The target was the antibiotic biosynthesis monooxygenase of Croceicoccus marinus.

Target sequence: MAYSFLSRFRIKPGEEDRFVAAARRMEEQAPQEPGVLHFQFFRLDEPHMFAVLESFTDENADKAHMEYEQNKPLIAEMIECMDGHYEREMLHDLEPAR

Starting binder sequence: QSEIETLKRSLKRFLKIAERIIKRIKRAKGRDGKKLATLEAIYQALKAMLKALDDYDDDDDDDDDDEEEYLIKEAYDVIWSFAYFYFRFQ

Co-folded model of the target and the binder:
């Protein structure tokens, strides 16, 4: 089963452009990694709120994504732009029709 | 300027975020003691890593490439530990 989740978080005012630049680089890098099925950031309607939809083949692929050396500076930069408000919702595939 | 200075800035910012999360957990009804203990350990690791990088910058003998490479790797490991907590245990 895919390992998928939706994360919602707030970006500090004045940090959004820096955050978006890092997010776009991650969207370019992450799909090239083994086991990444989907990786996309979104703005939300609430000011300063963003989301990322992530889907991996398994939990180990998500862990590996965070451990790649080329990703660590981008991950750190994105967290620096956040204000600490962060929520994650796990997503589960619909069962196949029988 | 230098990769060390970049890492020090990141560590300082992460310490501030960790403090906010710690305060949030301590205020929460039904406080999660395991989550708090884990985050406090990571917080102390972040502080210790920042001190190690500060001490390295202050010492004229610290131009050793092997020591610098070691410190950079350790700093990224501590940063990763916080990132893992930030995304997995909130």
């Amino acid at each position: 089963m895919a390992y998928s989740f939706l994360s919602r978080f707030r970006i500090k005012p004045g940090e959004e452009d820096r955050f978006v630049a890092a997010a776009r680089r991650m969207e370019e890098q992450a799909p090239q990694e083994p086991g990444v099925l989907h990786f996309q950031f979104f703005r939300l309607d609430e000011p300063h709120m963003f989301a990322v939809l992530e889907s991996f083949t398994d939990e180990n692929a998500d862990k590996a994504h965070m451990e790649y050396e080329q990703n660590k500076p981008l991950i750190a930069e994105m967290i620096e732009c956040m204000d600490g408000h962060y929520e994650r919702e796990m997503l589960h595939d619909l069962e196949p029709a029988r | 300027q230098s990769e060390i200075e970049t890492l020090k800035r990141s560590l300082k910012r992460f310490l501030k975020i960790a403090e906010r999360i710690i305060k949030r957990i301590k205020r929460a009804k039904g406080r999660d003691g395991k989550k708090l203990a884990t985050l406090e350990a990571i917080y102390q690791a972040l502080k210790a890593m920042l001190k190690a990088l500060d001490d390295y910058d202050d010492d004229d003998d610290d131009d050793d490439d092997d020591e610098e490479e070691y410190l950079i790797k350790e700093a990224y490991d501590v940063i990763w530990s916080f990132a893992y907590f930030y995304f997995r245990f909130q």

All structures and binding outcomes described here were computed, and none was measured.

Predicted affinity after F14->L, in the binder's first helix, stood below that of the starting design. Neither sequence settled into a reliable position on the target, so no contact could explain the difference. The starting design was kept.

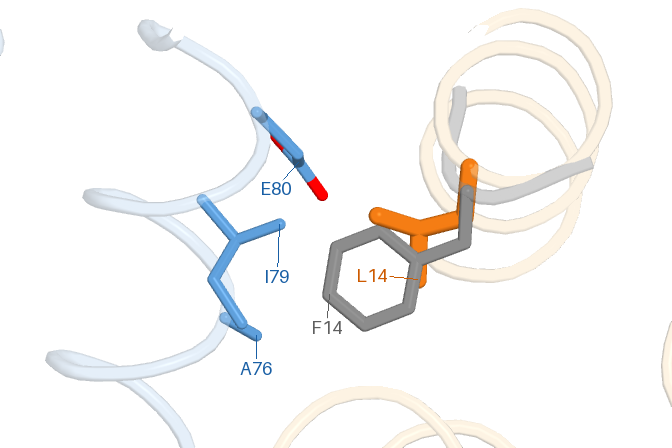
The F14->L edit near target A76, I79 and E80, with the old side chain gray, the new one orange and target residues blue. Each close-up shows one of several predicted models, with close polar atoms joined by dashes; the text follows the consensus of the predictions, so the two can differ.

When T6->K + G33->L + Y84->W + Y86->F was introduced, predicted binding improved, and a defined complex appeared. In the binder's third helix, W84 lay against target K63 and M66 and hydrogen-bonded to E67, while F86 nestled among target I79, M82 and Y86. Tryptophan offers a broad face and a hydrogen-bond donor, and phenylalanine suits nonpolar surroundings. Binder K6 and L33 made no lasting contact, although no edit could be credited separately. All four were carried forward.

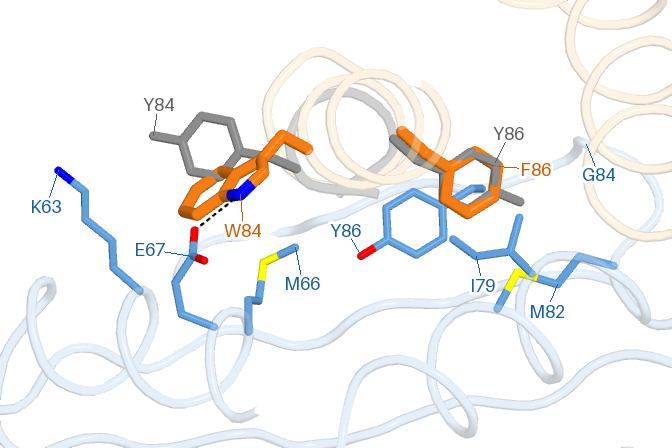
Y86->F and Y84->W beside target K63, M66, E67, I79, M82 and Y86.

The candidate with F82->R + F86->W + F87->L + R88->S was predicted to be a far weaker binder than the best design so far, and it lost its defined position. Binder F82 had only grazed target I79, but F86 and F87 had together covered a hydrophobic patch of target M66, I75, I79, M82 and Y86. Binder R88 had formed a salt bridge with target E59. Resizing both rings while removing that bridge probably disturbed too much at once.

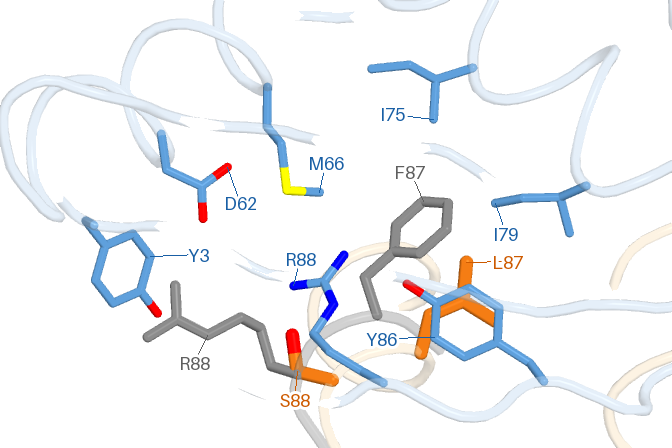
F87->L and R88->S, laid onto the earlier design's pose, near target M66, I75, I79, Y86 and R88.

The I21->Y candidate was expected to bind less well. Binder I21, in the first helix, had rested against G84 in a target loop, and with tyrosine no dependable arrangement was found. Glycine lets a neighbor approach the backbone closely, so the larger ring may have lacked room.

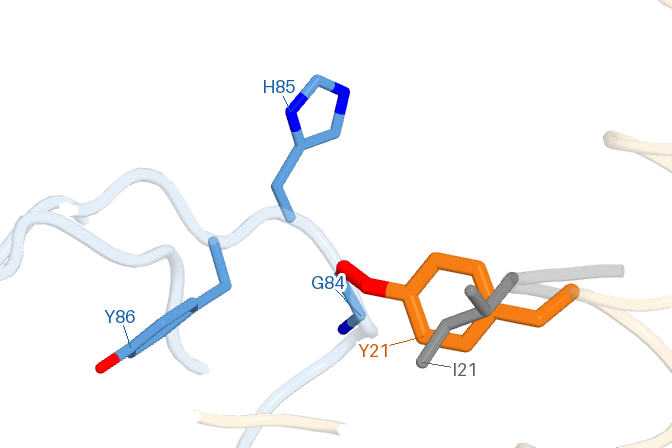
I21->Y beside target G84, H85 and Y86.

With I21->K in place, computed binding was weaker than for the best design so far. Lysine replaced the compact contact with target G84 by a flexible, charged chain, and the binder's placement again became uncertain. Both replacements were longer and more polar than isoleucine, which suggested a preference for a compact hydrocarbon. I21 stayed.

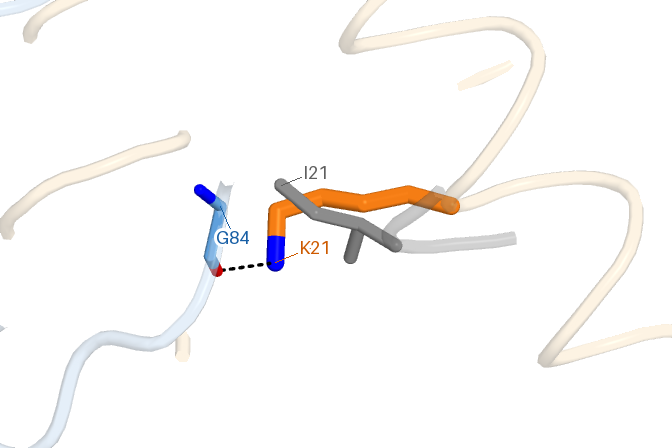
I21->K beside target G84.

Modelled affinity after F82->L + F87->Y fell far below that of the best design so far, with no reliable complex. Binder F82 had been marginal to the interface, whereas F87 had sat among target M66, I75, I79 and Y86. A hydroxyl is costly to bury without a partner, which made Y87 a plausible cause, but a contribution from L82 could not be excluded.

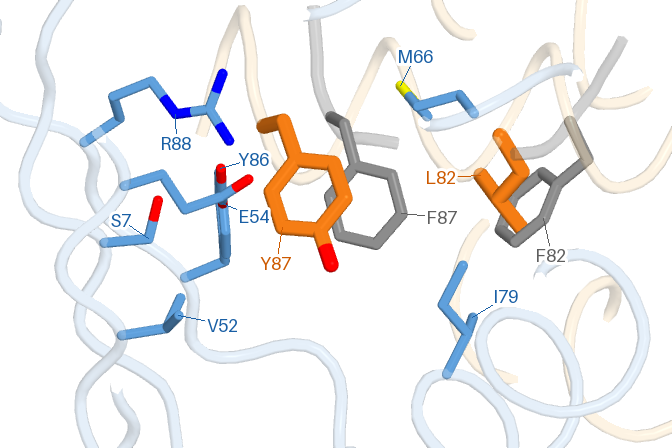
F87->Y and F82->L near target M66, I79, Y86 and R88.

When R88->Y was introduced near the end of the binder's third helix, predicted binding improved greatly. The arginine's salt bridge with target E59 gave way to a tyrosine that hydrogen-bonded to target D62 and lay against D62, M66 and the target's own R88. The ring probably fitted this partly polar surface better, and it also removed a positive charge from the vicinity of that target arginine. Elsewhere, binder W80 gained a hydrogen bond to target E67, and binder R13 gained one to the backbone of target M82. This candidate became the best design so far.

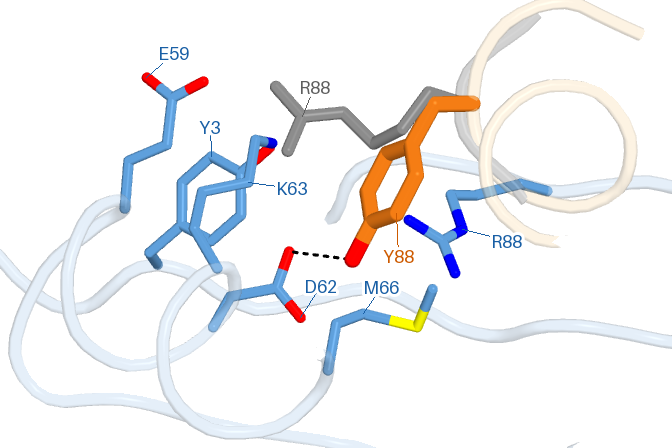
R88->Y among target E59, D62, K63, M66 and R88.

The candidate with R20->K, in the first helix, was a weaker binder in the prediction. Arginine had leaned on target D83 and hydrogen-bonded to its backbone, while lysine only brushed that residue. Binder R13 also lost its bonds to the backbone of target E80 and M82, although it gained a salt bridge with E80. Since the edit preserved the charge, arginine's reach and hydrogen-bonding geometry appeared to be what mattered.

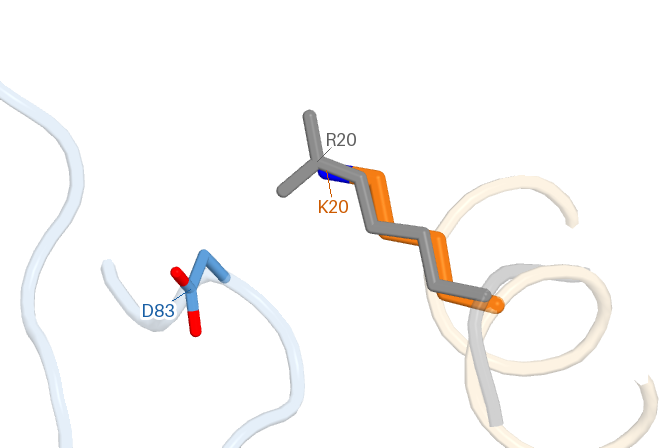
R20->K beside target D83.

The R24->Q candidate was predicted to bind much less well. One helical turn beyond R20, binder R24 had hydrogen-bonded to the backbone of target G84, which the shorter glutamine hardly reached. Binder F86 also lost contact with target G84, and binder Y88 no longer lay against target R88. The arginine seemed to tether the loop in a way that supported the neighboring aromatic contacts.

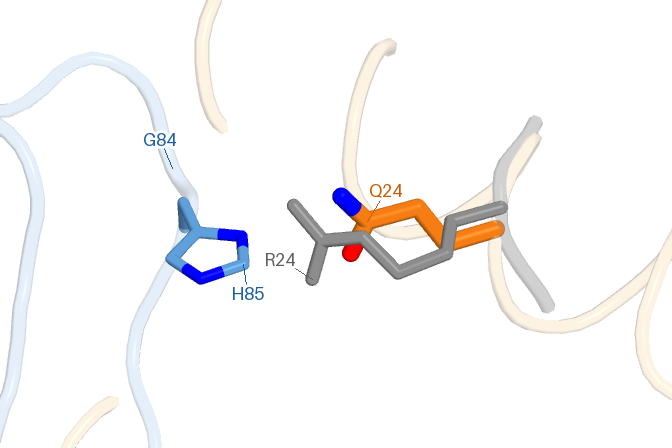
R24->Q beside target G84 and H85.

With E5->Q + F87->M in place, predicted binding was weaker than for the best design so far. Binder position 5 made no persistent contact in either form. M87 met the same target residues as F87, namely M66, I75, I79 and Y86, while binder R13 lost its bonds to the target backbone. A flexible methionine may have filled the patch less well than a rigid ring, but the contacts did not settle the cause.

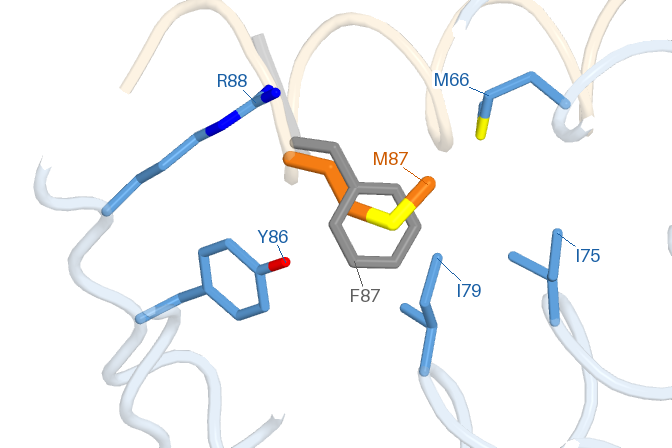
F87->M among target M66, I75, I79 and Y86.

Computed affinity after W80->L + Q90->F stood far below that of the best design so far. Binder W80, in the third helix, had spanned target M66, K72 and I75 and hydrogen-bonded to E67. Leucine touched M66 and E67 but left K72 and I75 and could offer no such bond. At the binder's tail, F90 settled against target Y86, which glutamine had only skimmed. That added contact did not make up for the other changes, which included losing the bond from binder W84 to target E67.

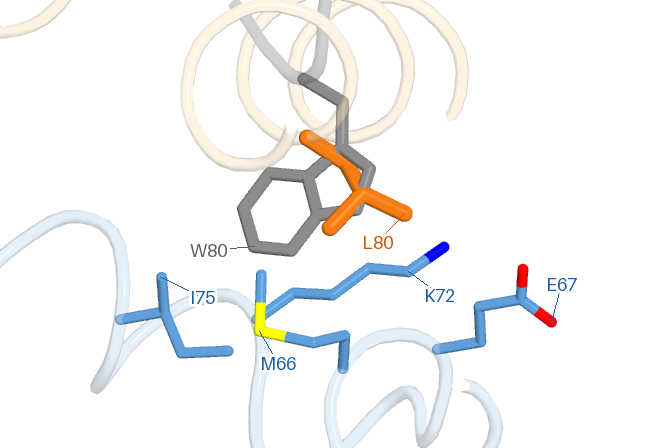
W80->L near target M66, E67, K72 and I75.

When F14->V + R20->H + F87->L + Y88->F was introduced, predicted binding was greatly weakened and the binder shifted on the target. V14 kept target I79 but lost A76 and E80, and H20 traded the bond to target D83 for contact with G84. L87 left target M66 and I75, although its backbone found new hydrogen bonds. F88, lacking the hydroxyl that had bound target D62, moved among target F9, V52, I75 and M82. The many new contacts evidently did not compensate, and no single edit could be blamed.

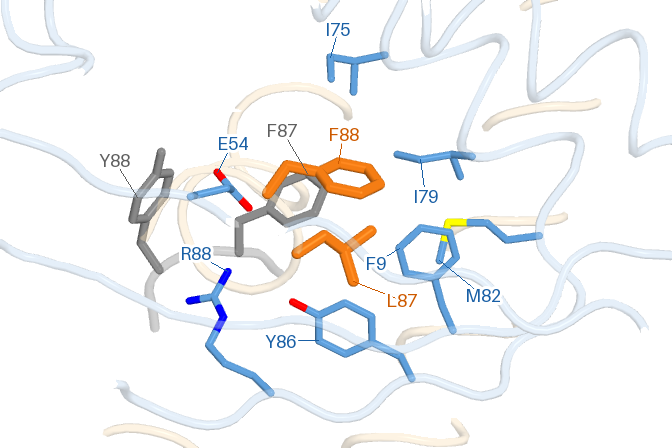
Y88->F and F87->L, with the old binder laid onto the new pose, near target F9, I75, I79, M82, Y86 and R88.

The candidate with F82->M + A83->E was modelled as a far weaker binder, with no well-defined placement. Binder F82 had lightly touched target I79, and A83 had just reached target M66 and I79. Glutamate probably brought bulk and charge into a tight nonpolar space. However, every candidate that replaced F82 had lost its position, so that ring may also have mattered.

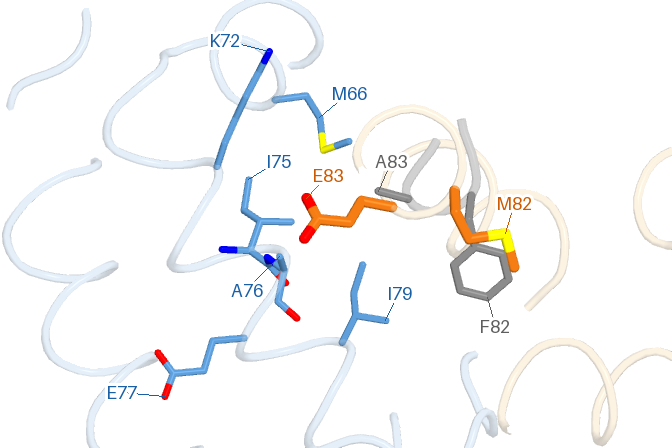
A83->E and F82->M, laid onto the earlier design's pose, near target M66, I75, A76 and I79.

The I17->V + Q90->S candidate was expected to bind much more weakly. Binder I17, in the first helix, had pressed against target I79, whereas valine made only glancing contact with I79, M82 and G84. S90 exchanged faint contacts with target G84 and Y86 for an equally faint one with target R88. Binder R13 and W80 lost hydrogen bonds as well. Shortening residue 17 may have loosened the fit, although that edit was not tested alone.

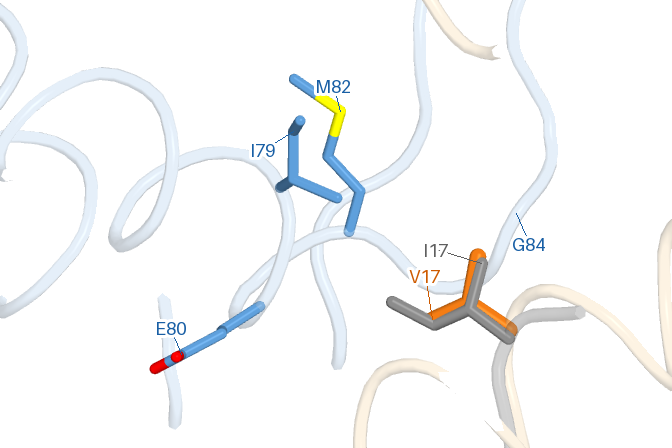
I17->V near target I79, E80, M82 and G84.

With F14->M + Q90->N in place, computed binding was weaker than for the best design so far. Binder F14 had covered A76, I79 and E80 on a target helix, and methionine retained only A76. N90 kept glutamine's light contacts, while binder R13 again lost its bonds to the target backbone. Withdrawal from target I79 and E80 was a plausible explanation.

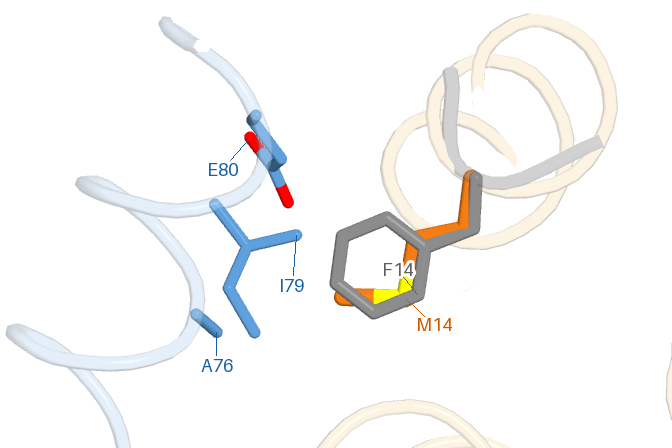
F14->M beside target A76, I79 and E80.

Predicted affinity after I17->V + W80->I + Y88->F + Q90->A lay far below that of the best design so far. V17 had no stable contact with the target. I80 retained target K72 and I75 but gave up M66 and the bond to E67. F88 lost the hydrogen bond to target D62 and only skimmed its surroundings, and A90 remained peripheral. The detachment of residues 17 and 88 was consistent with the decline, but the separate effects could not be resolved.

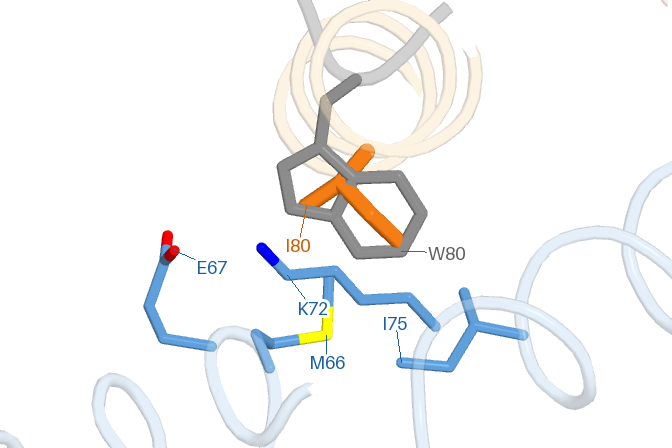
W80->I near target M66, E67, K72 and I75.

When W80->E + Y88->E was introduced, modelled binding was sharply weakened. Binder E80 formed a salt bridge with target K72 but also sat near the like charge of target E67, which lost its contact and hydrogen bond with binder W84. Binder E88 abandoned target D62 and M66 and scarcely touched target R88. Both target lysine and arginine had acidic neighbors, which probably made these sites poor hosts for a carboxylate.

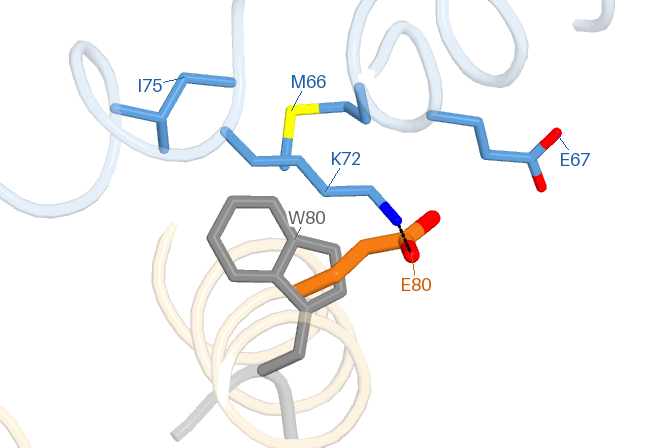
W80->E near target M66, E67, K72 and I75.

The candidate with F14->L + W80->I was predicted to be a stronger binder than the best design so far, and both edits were kept. L14 gave up target A76 but held I79 and E80. I80 lay against target K72 and I75 without tryptophan's bond to E67, and binder Y76 gained contact with K72. Binder R13 exchanged its backbone bonds for a salt bridge with target E80, as it had in a weaker candidate, so that switch alone did not explain the gain. Both edits had appeared in unsuccessful candidates, L14 before any defined complex existed and I80 alongside losses at residues 17 and 88. Their value apparently depended on context, and neither could be credited alone.

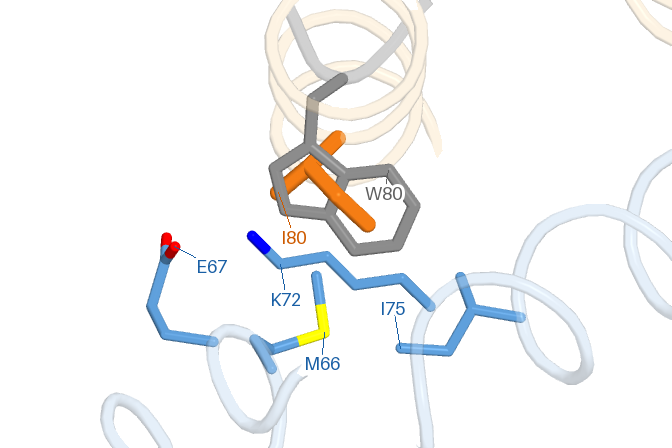
W80->I beside target M66, E67, K72 and I75.

This was the best design overall, with a confidently modelled interface and predicted binding far stronger than at the start. It carried T6->K + F14->L + G33->L + W80->I + Y84->W + Y86->F + R88->Y.

Final binder sequence: QSEIEKLKRSLKRLLKIAERIIKRIKRAKGRDLKKLATLEAIYQALKAMLKALDDYDDDDDDDDDDEEEYLIKEAYDVIISFAWFFFYFQ

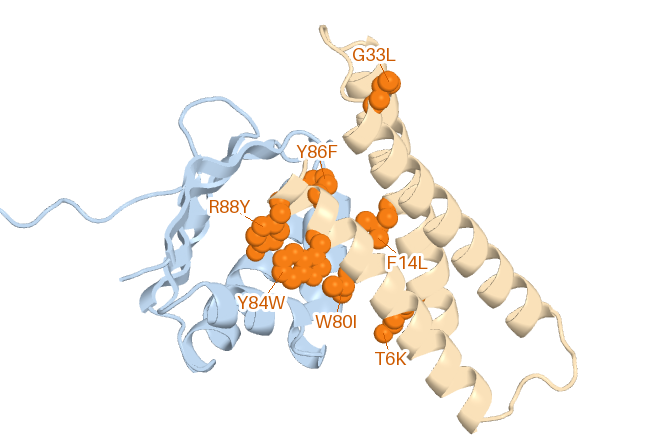
The whole final complex, with the target pale blue, the binder pale orange and the side chains that differ from the start shown as orange spheres.

The predictions favored a binder that covered the target's hydrophobic patch with its third helix and secured the edges with hydrogen bonds. Binder F86 and F87 supplied nonpolar rings over target M66, I75, I79, M82 and Y86. Beside them, binder W84 and Y88 combined aromatic surface with donors for target E67 and D62, and the tyrosine gave the clearest gain from a single edit. Binder position 80 accepted a hydrophobic side chain reaching target K72 and I75, with binder Y76 alongside.

On the first helix, the predictions favored L14 and I17 against target I79 and E80, a compact residue at 21, and arginines at 20 and 24 to hold the backbone of target D83 and G84. Binder S10 and R13 added polar contacts with target E80. Shortening the loop-binding arginines or placing a long, polar residue at 21 was disfavored even as a lone edit. The combined edits also counseled against replacing F82 or F87, trimming I17, removing the hydroxyl of Y88, or placing acidic residues at binder positions 80, 83 and 88.